The target is ubiquinol-cytochrome C reductase from Klebsiella; the chain used may be only one domain of it.

Target sequence: MSLYNDLVRCEFGKGATVDELGGIQNRMDGAVSDLLLGISAIGSLMFWATDNDNYTEETAKGDMRKIGAMLGTVGEVVLALNDTAANAGMCRFDCGKGSKMRAGK

Starting binder, 84 residues and the first "current lead": SDEDDKKFIKKLREILKEAVKNHEKFVEKHGSEEEKKEFKEIVDEAQEALDKEKDKDKAIKIVLTAIKKILQVILSIVQKILSN

Predicted starting complex, target first:
Amino acid sequence: MSLYNDLVRCEFGKGATVDELGGIQNRMDGAVSDLLLGISAIGSLMFWATDNDNYTEETAKGDMRKIGAMLGTVGEVVLALNDTAANAGMCRFDCGKGSKMRAGK
Amino acid sequence: SDEDDKKFIKKLREILKEAVKNHEKFVEKHGSEEEKKEFKEIVDEAQEALDKEKDKDKAIKIVLTAIKKILQVILSIVQKILSN
Repeated sequence: MSLYNDLVRCEFGKGATVDELGGIQNRMDGAVSDLLLGISAIGSLMFWATDNDNYTEETAKGDMRKIGAMLGTVGEVVLALNDTAANAGMCRFDCGKGSKMRAGK
Repeated sequence: SDEDDKKFIKKLREILKEAVKNHEKFVEKHGSEEEKKEFKEIVDEAQEALDKEKDKDKAIKIVLTAIKKILQVILSIVQKILSN
């Protein structure tokens, strides 16, 4: 059992409207964007942290290990959010066909 | 929709450009020659792949991978600075 599988949504309720499903897509896309920007910002902050005498080598090593672990977790979250958006989009667009995401055009 | 995907991929390109812009001067100033080369390779490969990518799922993975690798280079440089 993975974090991805616990987070991804494949069902949205019998009464979900086109507008509600579109809202889910937009919020998931926004969350992906926010997480990618946040990861990028951590690097910028680490640069400035090196000027602080209280940010010791020992603390930095611990933070780097924790950030590395977070990158793995956020990767699973991003994938689940994106697949949830795709599933909501498929439900909105192709609910009559009864199929999941298809290869192709 | 295809238009929504194209719009999001354009946003991903801007996210990657911003990540590069925010870190390139730091790497140039503080990185070893090997770290500078690694940073340039990460950026060039990711931007080239993302510019021609039309699949949202793949584009997200390209950007996520690139930003992770950039951060790892930055943290390696930071660790060296703090050790000296």

Every structure and every verdict on binding here is computed, not measured: a structure prediction model scores the interface, and the call follows from that score.

**F26L, D57P and V78A**

If we make F26L, D57P and V78A together, do we lose affinity? Yes, predicted affinity falls, and the current lead stays. In the lead, F26 on the binder's first helix packs on target F47. On the third helix, D57 hydrogen-bonds to target N82, and V78 packs on target M46, T50 and M64. The model finds no reliable placement for the mutant, so its new contacts are unknown. F26L and V78A both shrink greasy side chains, which may cost packing, but the three edits can't be separated.

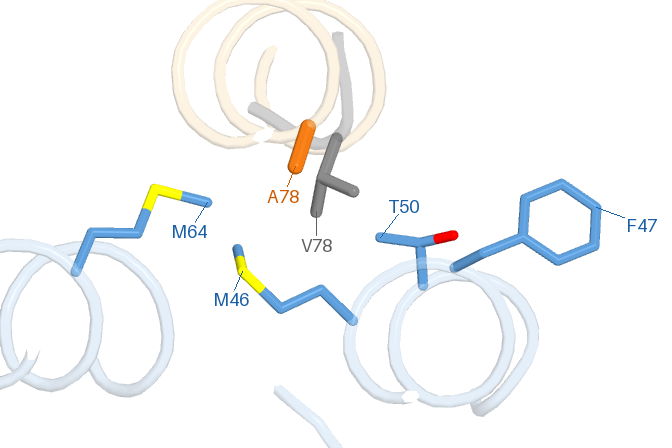
Close-up of V78A, with the old side chain gray, the new one orange, and target residues M46, F47, T50 and M64 blue. These views use one predicted model apiece and draw its polar contacts as dashes; the text counts only contacts that most of the models share.

**F8S, E18M and H23Y**

I'd be much obliged if you could tell me whether F8S, E18M and H23Y improve the affinity of this binder for the target. No, predicted affinity drops, and the lead is unchanged. All three sit on the first helix. F8 packs on target D29 and V32, E18 only grazes L37, and H23 bonds to the backbone of S40 and S44 while packing on S40 and G43. The mutant's pose can't be trusted. One likely cost is F8S, which swaps a large greasy ring for a small polar group beside V32.

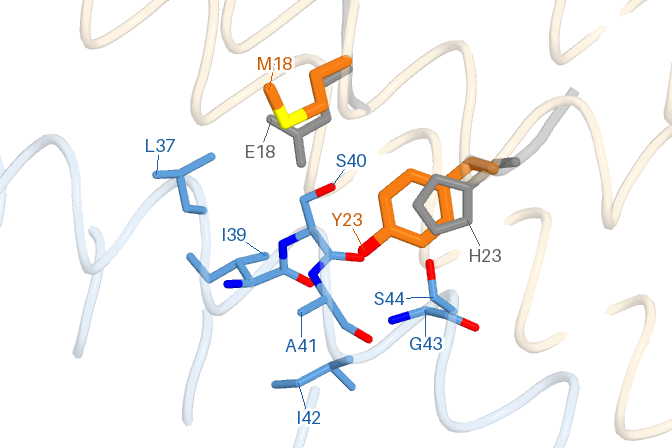
Close-up of H23Y and E18M, laid onto the earlier design's pose, near target residues L37, I39, S40, A41, I42, G43 and S44.

**H30Y, I60Y and I81M**

Hypothetically, would H30Y, I60Y and I81M make this binder worse at binding the target or better? Much worse, by prediction, so the lead stays. H30 on the first helix packs on target F47; on the third, I60 packs on N82 and I81 just reaches T50. No dependable pose emerges for the mutant. Tyrosine is much bulkier than isoleucine, so I60Y may crowd its site, though any of the edits could contribute.

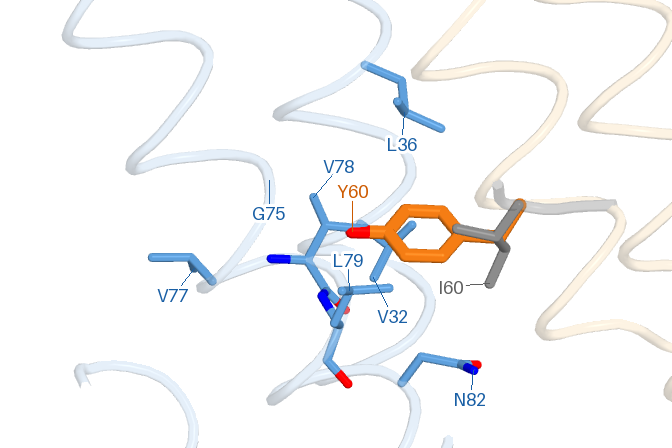
Close-up of I60Y, laid onto the earlier design's pose, near target residues V32, L36, G75, V77, V78, L79 and N82.

**F8K**

Rank F8K against the current lead: which binds the target more strongly? The lead is predicted to bind more strongly, and it stays. F8, near the start of the first helix, packs on target D29 and V32. Where K8 ends up is uncertain. A positive lysine near negative D29 sounds suitable, so the known contacts don't explain the loss.

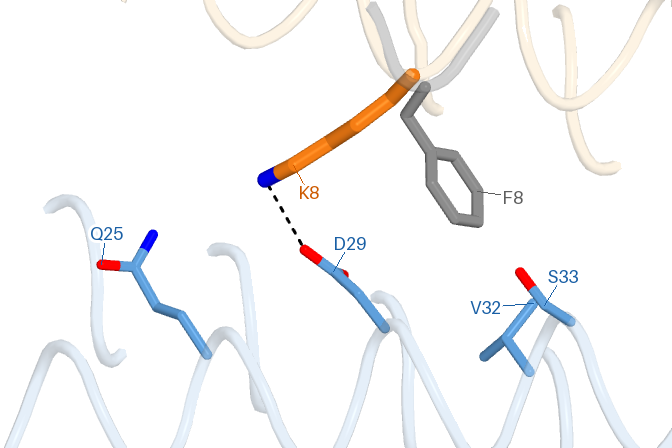
Close-up of F8K near target residues Q25, D29, V32 and S33.

**K61W, L71N and Q79M**

If K61W, L71N and Q79M were the only differences from the current lead, would binding remain the same? No, it is predicted to decrease, and the lead holds. All three are on the third helix: K61 packs on target L79, L71 on the target's I42 and L71, and Q79 on M64. The mutant has no pose worth reading. L71N may hurt by setting a polar group against greasy neighbors, but the edits came together.

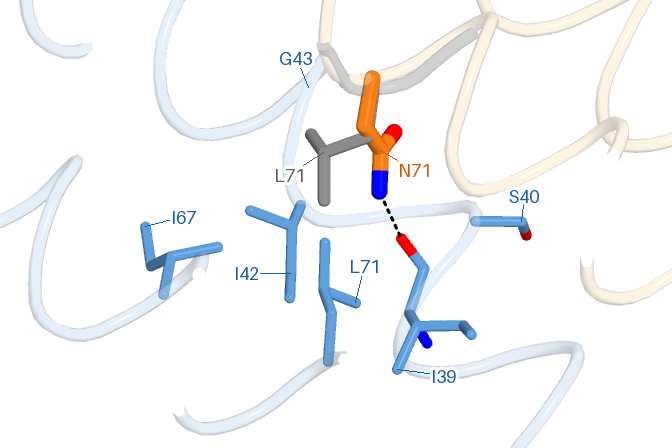
Close-up of L71N near target residues I39, S40, I42, G43, I67 and L71.

**L64V, V78L and Q79D**

Give me a call on L64V, V78L and Q79D: keep, cut, or indifferent? Cut; binding is predicted to worsen, and the lead remains. Along the third helix, L64 packs on target L36, V78 on M46, T50 and M64, and Q79 on M64. The new contacts can't be read with confidence. Q79D may be one cost, since it places a charge beside greasy M64.

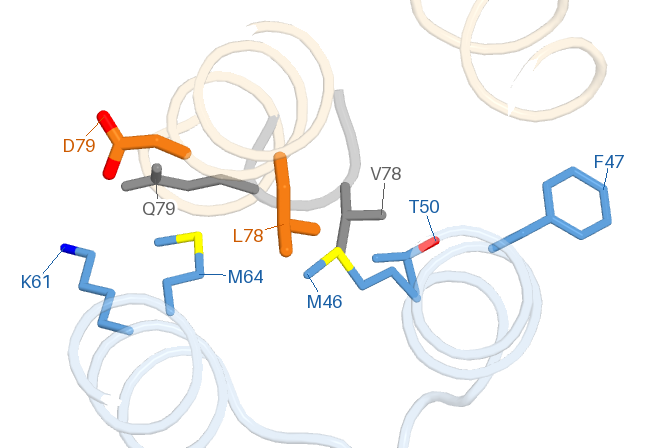
Close-up of V78L and Q79D near target residues M46, F47, T50, K61 and M64.

**I60T**

If we make I60T, do we lose affinity? No, predicted affinity is about the same, so the lead isn't replaced. On the third helix, I60 packs on target N82. T60 keeps that packing and adds a hydrogen bond to N82. Nearby, D57 gains a backbone hydrogen bond to N82 and L64 now packs on V78 and L79, while K68 stops packing on target L71. Threonine's polar group suits polar N82, which may offset the greasy bulk it gives up.

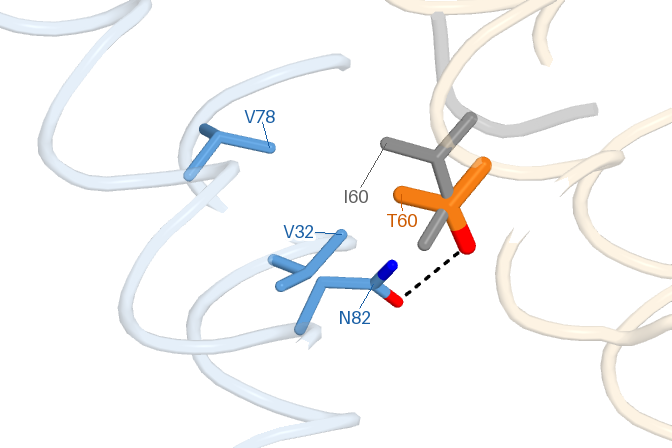
Close-up of I60T near target residues V32, V78 and N82.

**L82F**

I'd be much obliged if you could tell me whether L82F improves the affinity of this binder for the target. Yes, predicted affinity improves, and this mutant becomes the current lead. L82, near the end of the third helix, packs on target T50 and Y55. F82 keeps both and also covers T56, E57 and A60, probably because the aromatic ring is larger. Elsewhere, I15 reaches L36 and N22 bonds to the backbone of S40. H23's backbone partner shifts from S40 to G43, L75 leaves M46, and S83 loses its bond to E57.

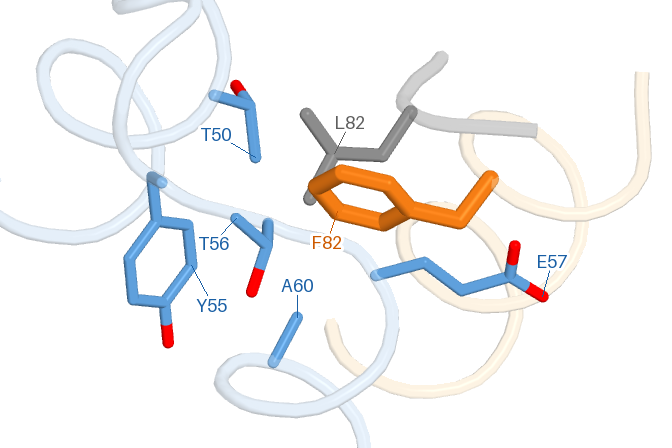
Close-up of L82F near target residues T50, Y55, T56, E57 and A60.

**H23L, F26Y and Q79N**

Hypothetically, would H23L, F26Y and Q79N make this binder worse at binding the target or better? Worse, by prediction; the L82F lead stays. On the first helix, L23 keeps its packing on target G43 but loses S40 and the hydrogen bond to G43's backbone. Y26 holds M46 and F47 and adds T50. On the third helix, residue 79 goes from grazing M64 to grazing K61, and binder L71 leaves I42. Leucine's side chain can't hydrogen-bond, a plausible part of the loss.

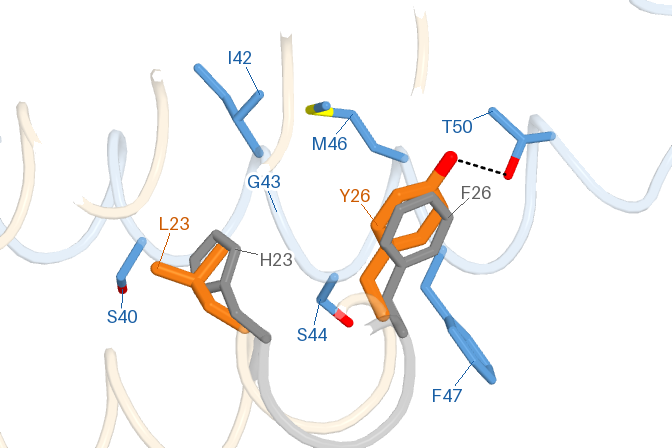
Close-up of F26Y and H23L near target residues S40, I42, G43, S44, M46, F47 and T50.

**I60T on the L82F lead**

Rank I60T against the current lead: which binds the target more strongly? Neither; they are predicted to be about equal, and the lead stays. T60 again packs on target N82 and hydrogen-bonds to it, D57's backbone bonds there too, and L64 gains V78 and L79. Against that, N22 loses its bond to the backbone of S40, and F82 no longer packs on T56. The gains and losses may simply balance.

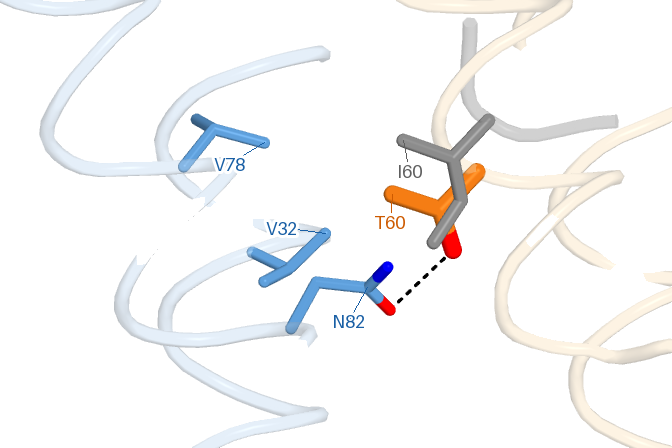
Close-up of I60T, in the L82F lead, near target residues V32, V78 and N82.

**K56R, L75I and F82S**

If K56R, L75I and F82S were the only differences from the current lead, would binding remain the same? No, it is predicted to decrease sharply, and the lead stays. On the third helix, K56 forms a salt bridge with target D29, L75 packs on M64, and F82 covers T50, Y55, T56, E57 and A60. The mutant's placement is unreliable. K56R keeps the positive charge, whereas F82S replaces a large ring with a small polar group, so F82S is the likelier culprit, though this is untested alone.

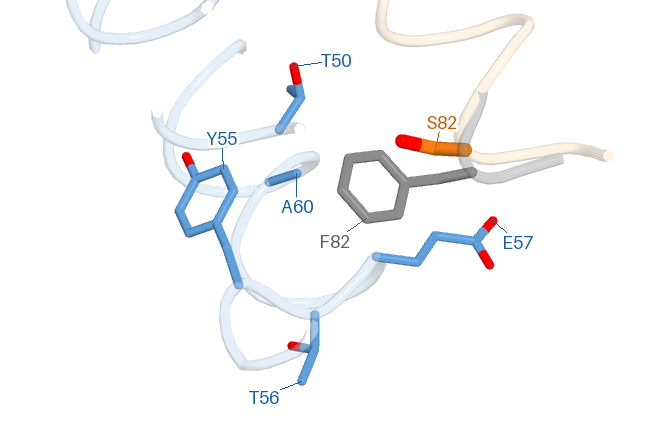
Close-up of F82S near target residues T50, Y55, T56, E57 and A60.

**F8K, H30K and I60T**

Give me a call on F8K, H30K and I60T: keep, cut, or indifferent? Keep; binding is predicted to improve, and this mutant is the new lead. On the first helix, K8 gives up target V32 but forms a salt bridge with D29. H30 only brushed T50 and D51; K30 hydrogen-bonds to T50 and forms a salt bridge with D51. T60 bonds to N82 as before. K11 loses S33, and I15 loses L36. Opposite charges pairing up may drive the gain. I60T alone was neutral on this same lead, so the lysines probably matter, but their shares are unknown.

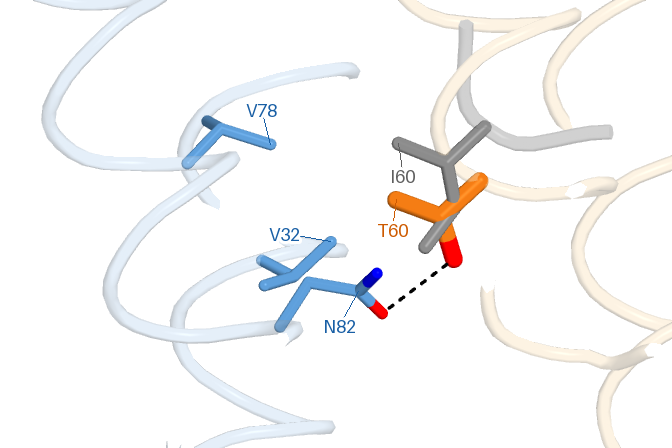
Close-up of I60T, in the mutant with F8K and H30K, near target residues V32, V78 and N82.

**H23Y by itself**

If we make H23Y, do we lose affinity? Yes, predicted affinity falls, and the lead stays. H23, on the first helix, bonds to the backbone of target S40 and packs on S40 and G43. Y23 keeps the packing but bonds to the backbone of I39 instead. K68 gains target L71, while binder L71 loses I39. Such an even exchange doesn't explain the drop.

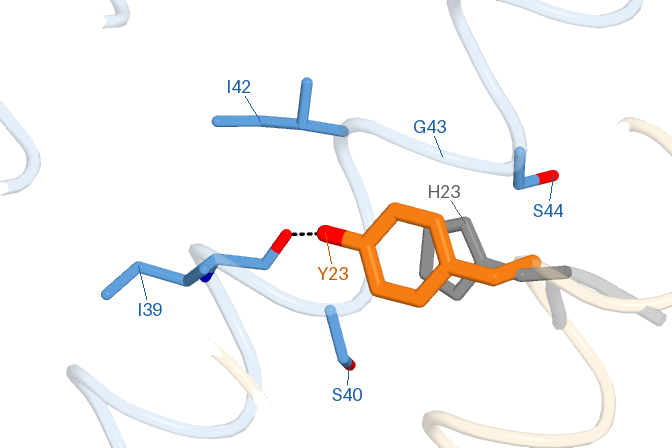
Close-up of H23Y near target residues I39, S40, I42, G43 and S44.

**D57S**

I'd be much obliged if you could tell me whether D57S improves the affinity of this binder for the target. No, predicted affinity drops a long way, and the lead is kept. D57, early in the third helix, meets target N82 through a backbone hydrogen bond. The mutant yields no trustworthy pose. Serine has a backbone too, so the contacts don't account for so large a fall.

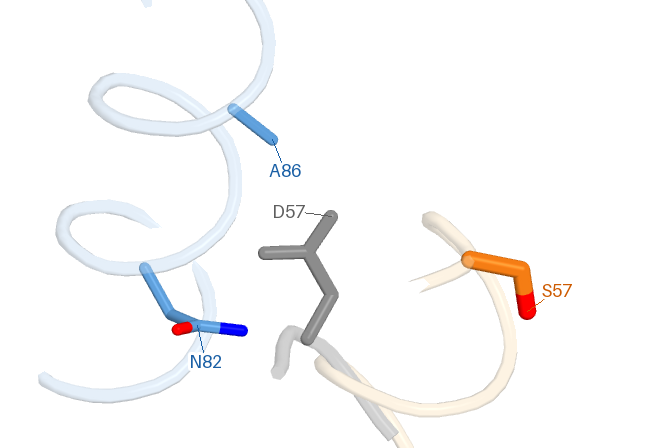
Close-up of D57S, laid onto the earlier design's pose, near target residues N82 and A86.

**I15V, L71K and F82M**

Hypothetically, would I15V, L71K and F82M make this binder worse at binding the target or better? Far worse, by prediction, so the lead stays. On the first helix, V15 swaps target S33 for L36 and keeps L37. On the third, K71 holds target L71 but loses I39, and M82 packs only on K61, abandoning T50, Y55, E57 and A60. K61 does gain a salt bridge with D83, but H23 and K56 lose hydrogen bonds to S40's backbone and N82. Losing the aromatic ring at 82 is a likely cost, though not an isolated one.

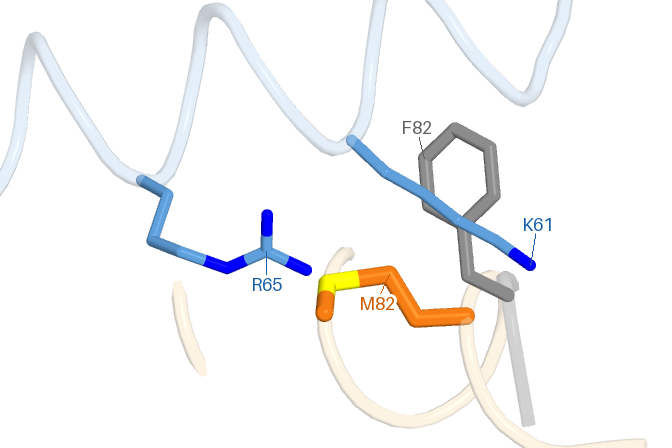
Close-up of F82M, with the old binder laid onto the new pose, near target residues K61 and R65.

**D57S, I74G and V78I**

Rank D57S, I74G and V78I against the current lead: which binds the target more strongly? The mutant is predicted to be stronger, and it takes over as lead. All three edits are on the third helix. S57 keeps the backbone bond to target N82, and its side chain bonds to N82 and D83. I74 barely met G43, and G74 has no steady contact. I78 packs on M46, T50 and M64, just as V78 did. K29 gains a salt bridge with D51. D57S removes a negative charge near D83, which may help, but alone it was far worse, so its benefit seems to depend on its partners.

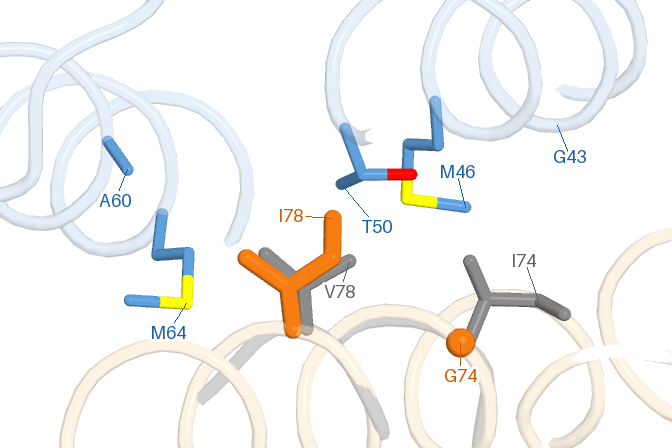
Close-up of V78I and I74G near target residues G43, M46, T50, A60 and M64.

**L12Q**

If L12Q were the only difference from the current lead, would binding remain the same? Yes, it is predicted to stay about the same, and the lead is not replaced. L12, on the first helix, only skims target L36, and so does Q12. K8's packing on D29 and K29's salt bridge with D51 disappear. A side chain with so little contact probably has little to lose by turning polar.

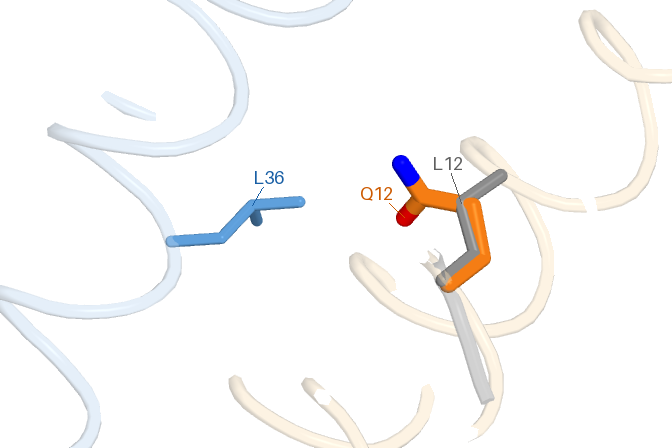
Close-up of L12Q near target residue L36.

**H23Y on the D57S, I74G, V78I lead**

Give me a call on H23Y: keep, cut, or indifferent? Keep; binding is predicted to improve, and this mutant becomes the lead. In the previous lead, H23 on the first helix packs only on target G43. Y23 packs on S40 and G43 and bonds to the backbone of I39 and G43. Nearby, A19 packs on S40 and makes a backbone hydrogen bond to it, and N22 packs on S44. Tyrosine's larger, still polar side chain may suit this spot, but the same edit failed on an earlier lead, so the surroundings matter.

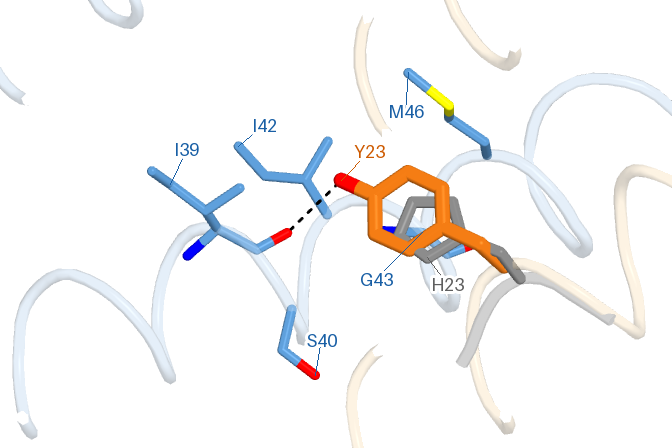
Close-up of H23Y, in the D57S, I74G, V78I lead, near target residues I39, S40, I42, G43 and M46.

This last mutant is the overall best, predicted to bind far more strongly than the starting design. It carries F8K, H23Y, H30K, D57S, I60T, I74G, V78I and L82F.

Final binder sequence: SDEDDKKKIKKLREILKEAVKNYEKFVEKKGSEEEKKEFKEIVDEAQEALDKEKDKSKATKIVLTAIKKILQVGLSIIQKIFSN

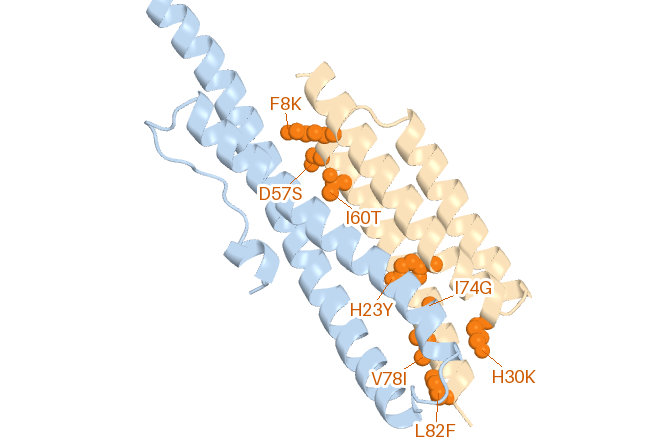
The whole final complex, target pale blue and binder pale orange, with the side chains that differ from the start shown as orange spheres.

**What this target wants from a binder**

The predictions favor a greasy stripe down the binder's third helix, with L64, I67, L71, L75 and I78 against the target's L36, I39, M46, M64, L71 and L79. Position 82 wants a large aromatic: phenylalanine helped on its own, while serine and methionine appeared only in mutants that fell far behind. Polar or charged replacements at 71 also appeared only in losing mutants.

Around that stripe, charge should be matched. Lysines at 8, 30 and 56 face the target's acidic D29 and D51, and K61 faces D83. F8K failed alone on the starting design, so this lesson rests on combinations. Target N82 welcomes small polar side chains: threonine at 60 is tolerated alone, but serine at 57 paid off only alongside I74G and V78I.

On the first helix, position 23 favors a side chain that can hydrogen-bond to the target's backbone around I39 to G43. Tyrosine there helped only on the later lead, so it is worth retesting whenever the background changes. F26 and Q79 are best left alone for now, since every mutant that changed them lost, though never with either edit isolated.